# Fitting a minibinder to ribosomal protein uL29

A lone tyrosine stands among the arginines and leucines of a helical surface on our target, large ribosomal subunit protein uL29 from Caldivirga. What should a binder offer such a surface?

Target sequence: MSREDRLRLLSDLRSELIKLETQRGRGVVDNPGRMRYVKRLIARILTIEHDDELRELAGRINELRSKGLTYDKVSMQLGIKKSMVKRILKTVKAKAEGGSSKPAQ

Starting binder: SLSEEIKSIVKRAKEVFDRIESEIGFTDPREAEFLRGLLKEAEEGDAPPSILIVLRYIVNQLLKYLEEQGIDDKEIINKLKELREEIDRLS

In silico complex, binder last:
């Protein structure tokens, strides 16, 4: 599934939210349930995009480490603070344990 | 009514999703979980028109997935294309 498609969905939902905000200002429609639904979906998509970004970075970090690069060199090559490199690995490991050890299927 | 048509589309989209998961499987379990969550929320809601945005996304993602996997199950593909046409008409 492409990140482009999720970003398009996000853009469509943001436009929908603007439309609903305008309608609420006019008192036209029962917007609260629709706005809550759209806001929740936007938040879920942003969480997934963040998680995917972290997994992609962790994969790049692990690849460079397997080639013998120090965390300092990984930090320099990826343009990411060394502390963030370590945090990304810790965060992705925690999410993998929570996600992969559960009945996902 | 519009609400009844949306609920029908949600039900049929979930049936196709479940069939793909059962017969073919998904290679990305996180994306499959995301789509399943969208379908669950669509089933539980009052079928507001904003759901059509989500349903279009789901149907397009399933069609794209089948294409990427080289799946040529015409029955499943045709059901998804029919759903997409209905979603477009209602949008």
């Amino acid at each position: 599934m492409s990140r482009e498609d999720r970003l398009r969905l996000l853009s469509d939902l943001r436009s929908e939210l603007i439309k609903l905000e305008t309608q609420r200002g006019r008192g036209v429609v029962d917007n609260p349930g629709r706005m809550r639904y759209v806001k929740r979906l936007i938040a879920r998509i942003l969480t997934i995009e963040h998680d995917d970004e972290l997994r992609e970075l962790a994969g790049r970090i692990n690849e460079l480490r397997s080639k013998g690069l120090t965390y300092d060199k990984v930090s320099m090559q990826l343009g990411i603070k060394k502390s963030m490199v370590k945090r990304i690995l810790k965060t992705v490991k925690a999410k993998a344990e929570g996600g992969s050890s559960k009945p996902a299927q | 009514s519009l609400s009844e048509e949306i609920k029908s589309i949600v039900k049929r989209a979930k049936e196709v999703f479940d069939r793909i998961e059962s017969e073919i499987g998904f290679t990305d379990p996180r994306e499959a979980e995301f789509l399943r969550g969208l379908l669950k929320e669509a089933e539980e809601g009052d079928a507001p028109p904003s759901i059509l945005i989500v349903l279009r996304y789901i149907v397009n993602q399933l069609l794209k997935y089948l294409e990427e996997q080289g799946i040529d199950d015409k029955e499943i593909i045709n059901k998804l294309k029919e759903l997409r046409e209905e979603i477009d008409r209602l949008s």

That tyrosine is target Tyr37, and the 91-residue minibinder faces the site with helices 2 and 3. Every structure and effect on binding here is computed, not measured. Each mutant alters the best binder so far, called the template, and is compared with it.

## 1. Ala42 and Pro49

Binder Ala42 grazes target Tyr37, and binder Pro49 rests on target Arg34. What do Ala42→Phe and Pro49→Tyr do?

Result: The mutant is less likely to bind, by the model. It has no reliable placement, perhaps because the rings need more room.

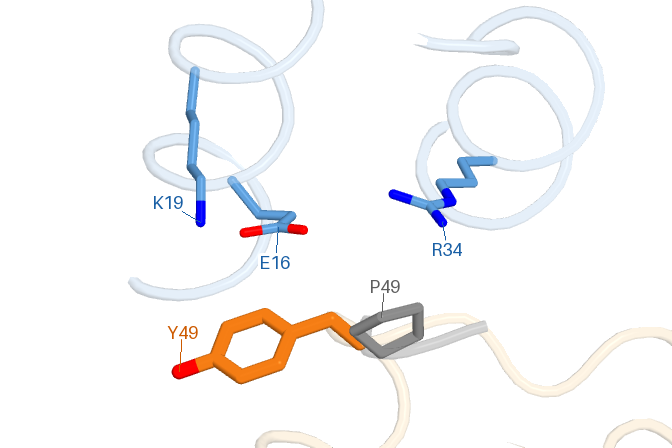
Pro49→Tyr overlaid on the template's pose near target Glu16 and Arg34, with the old side chain gray, the new orange and the target's residues blue. Here and below, any dashes link polar atoms that lie close in one sampled model; the text follows the consensus of the predictions, so the two can differ.

## 2. Arg30 and Leu35

In helix 2, Arg30 meets the like-charged target Arg55, and Leu35 touches target Met1. How do Arg30→Lys and Leu35→Tyr fare?

Result: Binding is predicted to be less likely, and the pose is uncertain. Lysine keeps the positive charge, while tyrosine may fit poorly.

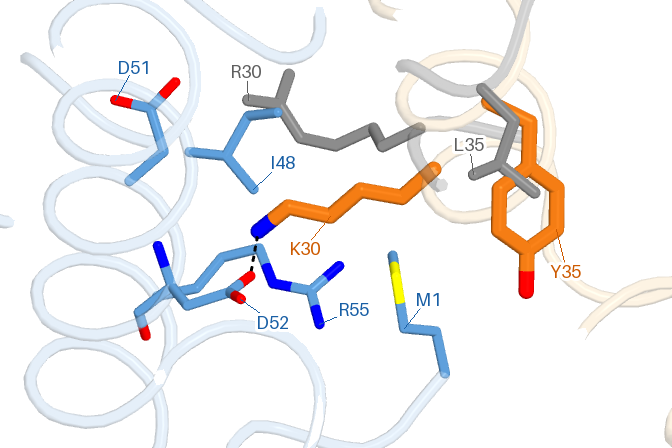
Arg30→Lys and Leu35→Tyr, with target Met1 and Arg55.

## 3. Glu31 and Tyr57

Binder Glu31 touches target Met1 and forms a salt bridge with target Arg6; binder Tyr57 lies across target Asp5, Arg6 and Leu9. What about Glu31→Met with Tyr57→Leu?

Result: The model rates binding less likely and settles on no clear pose. Losing the acid beside target Arg6 may contribute.

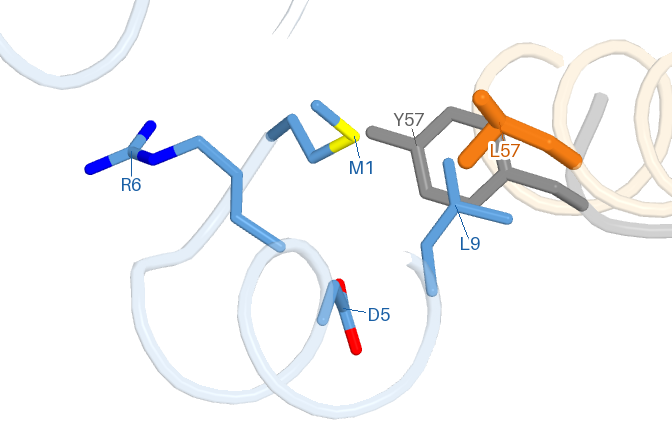
Tyr57→Leu near target Asp5, Arg6 and Leu9.

## 4. Phe34 and Val54

Binder Phe34 contacts target Leu9, Ile45 and Ile48; binder Val54 brushes target Tyr37 and Leu41. What follows from Phe34→Trp and Val54→Phe?

Result: This pair is less likely to bind, by the model. No dependable complex emerges; the added bulk may hold the helices apart.

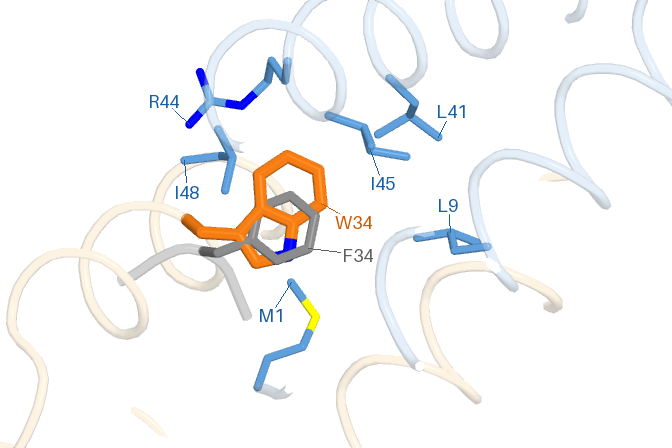
Phe34→Trp near target Leu9, Ile45 and Ile48.

## 5. Glu31, Phe34 and Leu38

Near the binder's salt-bridging Glu31 and hydrophobic Phe34, its Leu38 skims target Leu41 and Arg44. What happens with Glu31→Arg, Phe34→Tyr and Leu38→Lys?

Result: The prediction makes binding less likely, with the arrangement unresolved. Target Arg6 and Arg44 plausibly repel the new positive charges.

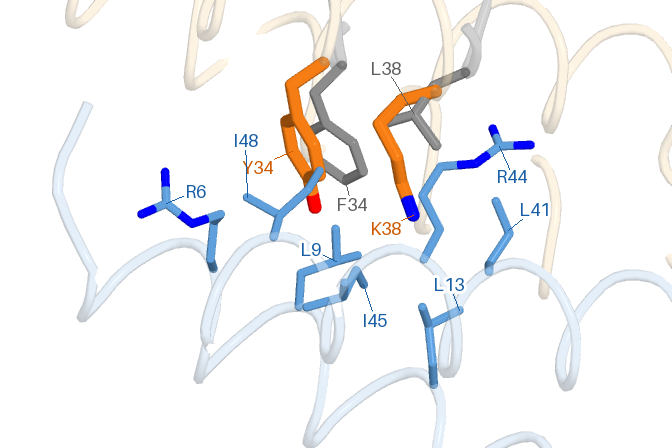
Phe34→Tyr and Leu38→Lys overlaid on the template's pose near target Leu41, Arg44 and Ile45.

## 6. Arg30 and Pro48

Binder Arg30 and Pro48 lean on target Arg55 and Arg34, respectively. What do you expect from Arg30→Ala and Pro48→Arg?

Result: By the model, binding becomes less likely, and contacts cannot be trusted. One arginine pairing disappears, but another may arise at target Arg34.

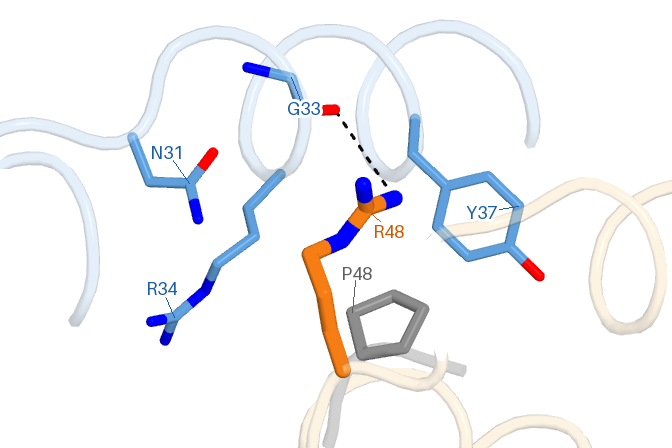
Pro48→Arg near target Arg34 and Tyr37.

## 7. Arg30, Glu31 and Leu38

These binder residues lie by target Arg55, Arg6 and Arg44, respectively. How do Arg30→His, Glu31→Lys and Leu38→Trp suit them?

Result: The mutant is modelled as less likely to bind, without a convincing pose. Charge reversal or tryptophan's size could be responsible.

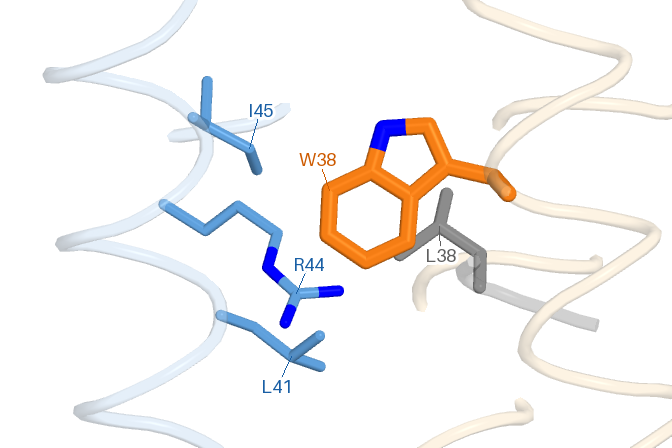
Leu38→Trp near target Leu41, Arg44 and Ile45.

## 8. Asp46 and Asp88

Neither Asp46, in a binder loop, nor Asp88, in helix 4, steadily touches the target. What comes of Asp46→Asn and Asp88→Glu?

Result: This mutant is more likely to bind, by the model, and becomes the template. Neither new residue makes steady contact, but binder Arg30 gains a salt bridge to target Asp52, and binder Tyr57 reaches target Met1. The contacts do not explain how the mutations cause this.

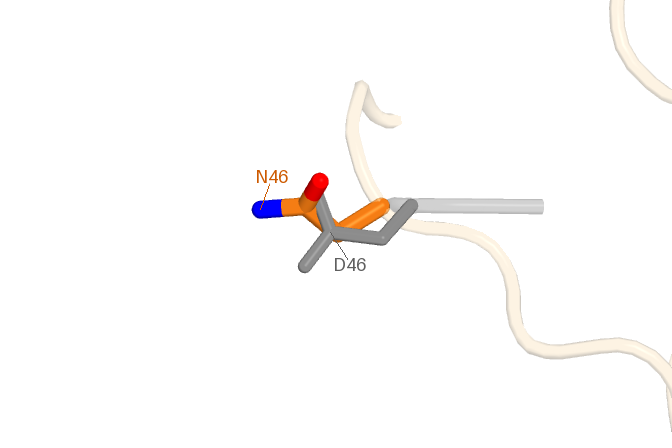
Asp46→Asn, with no target residue close enough to draw.

## 9. Glu31, Leu38 and Glu44

On the binder, Glu31 pairs with target Arg6, Leu38 grazes target Leu9 and Leu41, and Glu44 has no steady partner. What about Glu31→Lys, Leu38→Lys and Glu44→Ala?

Result: Binding is far less likely, by the model, and no reliable pose remains. All three make helix 2 more positive, which probably suits this arginine-rich surface badly.

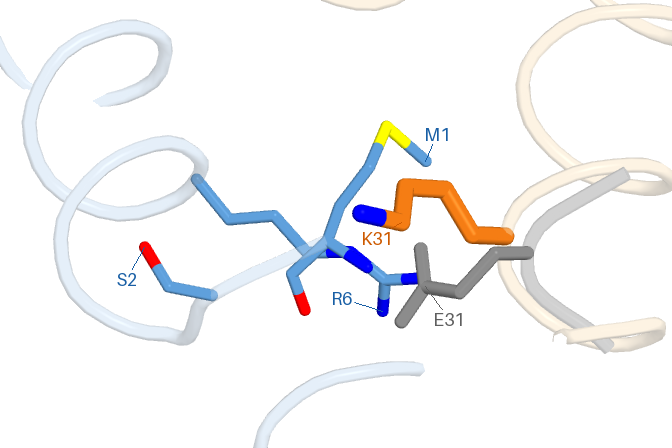
Glu31→Lys overlaid on the template's pose near target Met1 and Arg6.

## 10. Phe34 and Glu44

Binder Phe34 now touches target Met1, Arg6, Ile45 and Ile48, while binder Glu44 stays unengaged. What do Phe34→Trp and Glu44→Lys bring?

Result: The model finds binding less likely. Tryptophan trades target Arg6 for Arg44 and keeps the other contacts. Either that shift or lysine's charge could be the cost.

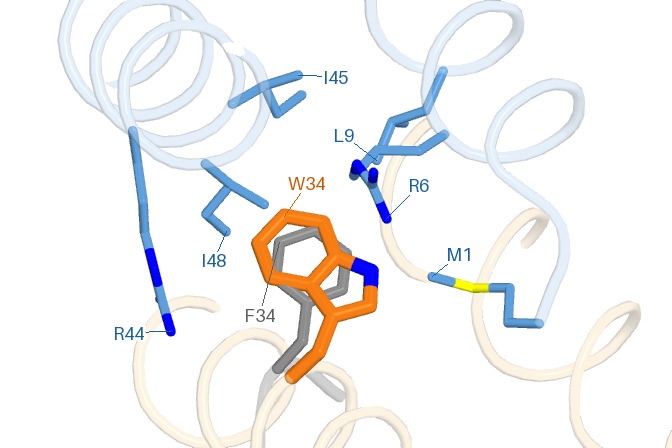
Phe34→Trp near target Arg6, Arg44 and Ile48.

## 11. Glu33 and Ser50

Binder Glu33 lacks a steady contact; Ser50, early in helix 3, hydrogen-bonds to target Glu16. How do Glu33→Ala and Ser50→Ala fare?

Result: Binding is predicted to be more likely, and both mutations join the template. Binder Ala50 loses the hydrogen bond and lightly touches target Leu13, Glu16, Tyr37 and Val38. Binder Asn46 now bonds through its backbone to target Arg34, and binder Pro49 shifts toward target Glu16. A small nonpolar residue may let this region settle, though neither mutation is tested alone.

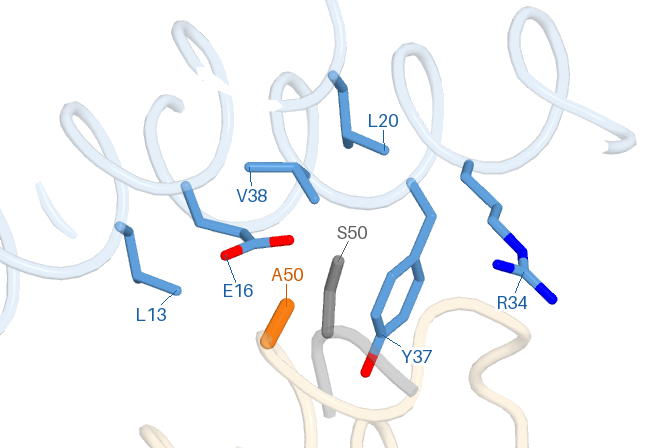
Ser50→Ala near target Leu13, Glu16, Tyr37 and Val38.

## 12. Arg30, Glu31 and Gln61

Binder Arg30 and Glu31 form salt bridges with target Asp52 and Arg6; binder Gln61 hydrogen-bonds to target Asp5. What follows from Arg30→Ala, Glu31→Lys and Gln61→Glu?

Result: The trio is less likely to bind, by the model. Both salt bridges vanish, and binder Glu61 puts an acid beside target Asp5. Lost attraction and new repulsion may both count.

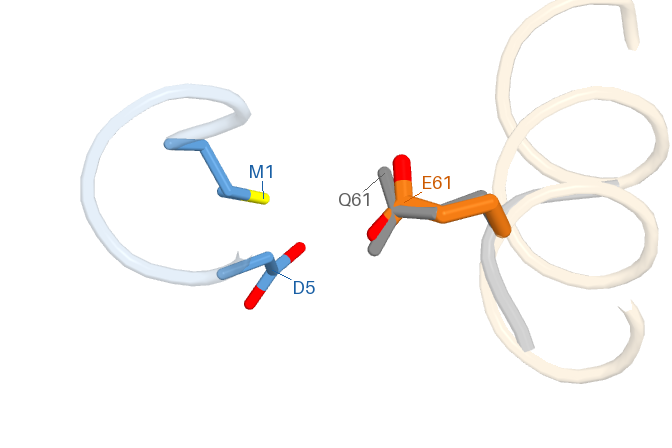
Gln61→Glu near target Met1 and Asp5.

## 13. Glu41 and Lys64

Binder Glu41 pairs with target Arg40 and Arg44, rests on target Leu41 and bonds through its backbone to target Tyr37. Binder Lys64 pairs with target Asp5. What happens with Glu41→Tyr and Lys64→Ser?

Result: The model makes binding far less likely and cannot place the binder reliably. Neutral replacements cannot keep those salt bridges, suggesting that at least one charge matters.

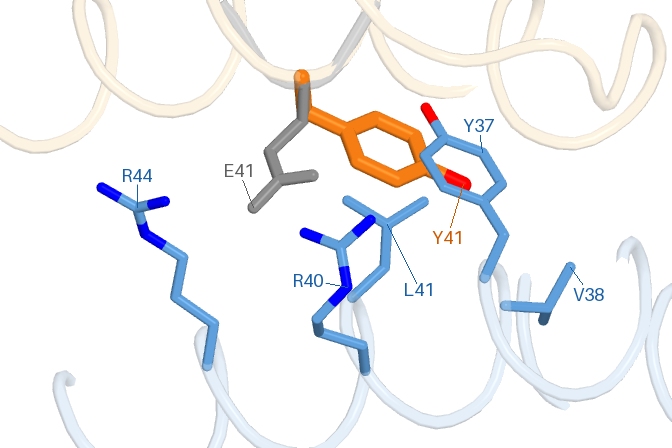
Glu41→Tyr overlaid on the template's pose near target Tyr37, Arg40 and Arg44.

## 14. Ala50 and Ile51

Binder Ala50 brushes target Tyr37 and nearby residues, and binder Ile51 lies against that tyrosine. What do you expect from Ala50→Val and Ile51→Ser?

Result: This mutant is far less likely to bind, by the model. Valine presses on target Glu16, Tyr37 and Val38, serine scarcely reaches the tyrosine, and binder Asn46 releases target Arg34. Valine may act as a wedge while serine removes hydrophobic cover.

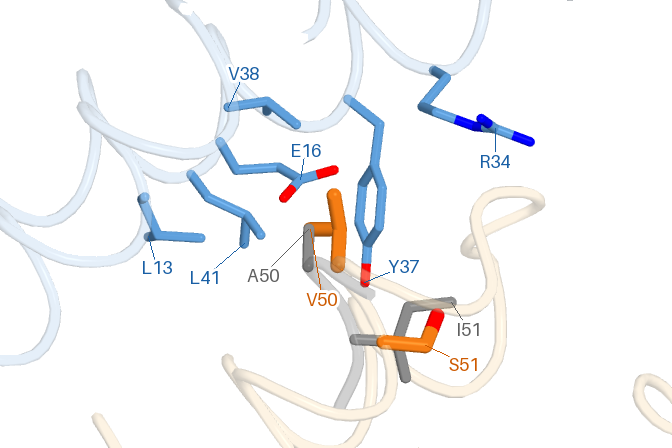
Ala50→Val and Ile51→Ser near target Glu16, Tyr37 and Val38.

## 15. Glu21, Phe34 and Ala47

On the binder, Glu21 in helix 1 has no steady partner, Phe34 touches target Arg6, Ile45 and Ile48, and loop residue Ala47 meets target Arg34 and Tyr37. What about Glu21→Asp, Phe34→Glu and Ala47→Ser?

Result: By the model, binding is more likely, so all three enter the template. Binder Glu34 takes over the salt bridge to target Arg6 from binder Glu31 and touches target Met1 and Ile48. On the binder, Asp21 stays unengaged, Ser47 keeps alanine's contacts, Arg30 loses its salt bridge, and Asn46 gains a hydrogen bond to target Gly33's backbone. Glutamate may suit a hydrophobic patch edged by arginine, but its share of the gain is unknown.

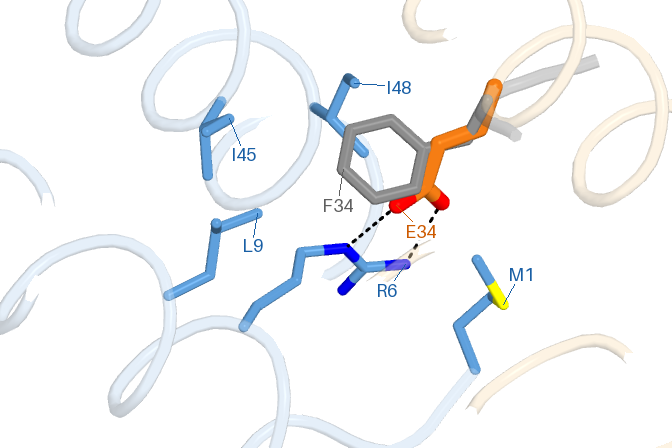
Phe34→Glu near target Met1, Arg6 and Ile48.

## 16. Glu31, Tyr57 and Gln61

Binder Glu31 and Gln61 touch target Met1, the glutamine also bonding to target Asp5; binder Tyr57 covers target Asp5, Arg6 and Leu9. What do Glu31→Val, Tyr57→Leu and Gln61→Ile do?

Result: The mutant is about as likely to bind, by the model, and the template stays. Valine grazes target Met1, leucine retains target Asp5 and Leu9, and isoleucine touches target Asp5. Binder Glu34 swaps its salt bridge for a hydrogen bond to target Met1's backbone and nears the like-charged target Asp52. Gains and losses may cancel.

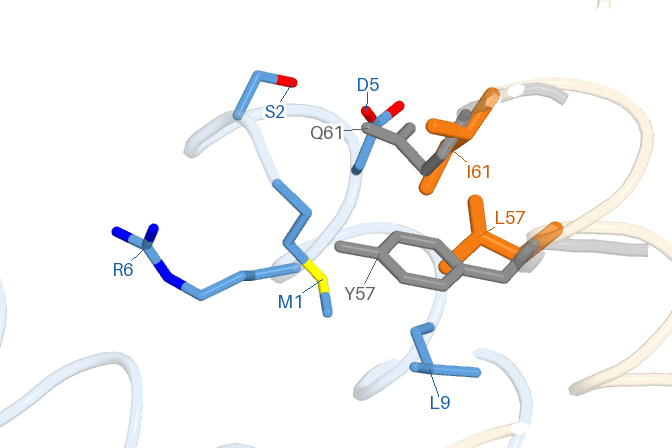
Tyr57→Leu and Gln61→Ile near target Met1, Asp5 and Leu9.

## 17. Glu34 and Gly45

Binder Glu34 contacts target Met1, Arg6 and Ile48; Gly45, in the binder's loop, skims target Tyr37. How do Glu34→Val and Gly45→Ala fare?

Result: Binding is predicted to be far less likely. Valine keeps only target Ile48, alanine has no steady contact, and binder Asn46 loses its bond to target Gly33 and its packing against target Arg34. The missing salt bridge, or a loop shape that needs glycine, could explain this.

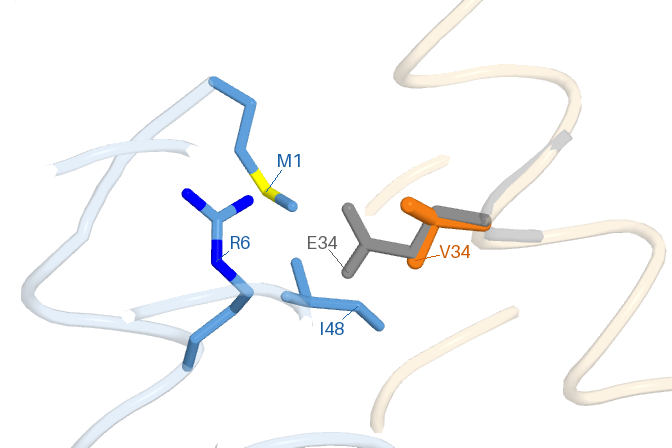
Glu34→Val near target Met1, Arg6 and Ile48.

## What does this target want?

The best design is mutant 15, far more likely to bind than the start, by the model. It carries Glu21→Asp, Glu33→Ala, Phe34→Glu, Asp46→Asn, Ala47→Ser, Ser50→Ala and Asp88→Glu, and its interface is confidently predicted.

Final binder: SLSEEIKSIVKRAKEVFDRIDSEIGFTDPREAAELRGLLKEAEEGNSPPAILIVLRYIVNQLLKYLEEQGIDDKEIINKLKELREEIERLS

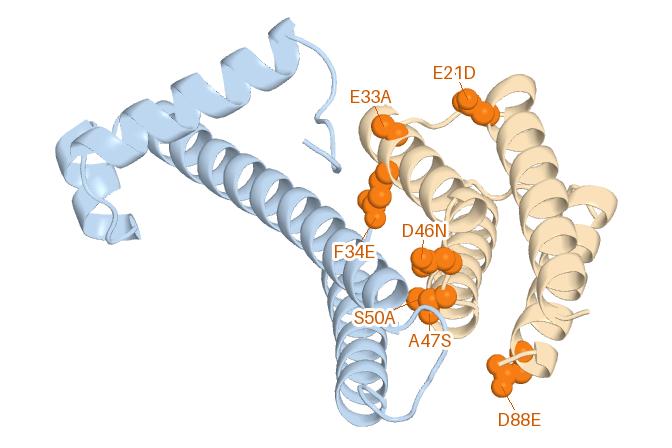
The final complex, with the target pale blue, the binder pale orange and the mutated side chains as orange spheres.

Because the mutations come in groups, preferences at single positions are inferences. The predictions favor complementary charges: acids at binder positions 34 and 41 facing target Arg6, Arg40 and Arg44, and bases at binder positions 56 and 64 facing target Asp12 and Asp5.

Around target Tyr37, they favor a binder with small Ala50, hydrophobic Ile51 and a Gly45–Asn46–Ser47 loop that hydrogen-bonds to target Gly33 and Arg34. Binder Ile53 and Val54 supply nonpolar cover for target Leu13 and Leu41. Binder positions 31, 57 and 61 tolerate aliphatic replacements in the final template.

The predictions argue against adding positive charge or large rings along helix 2, removing its acids opposite the target's arginines, and disturbing the close fit around the target's tyrosine.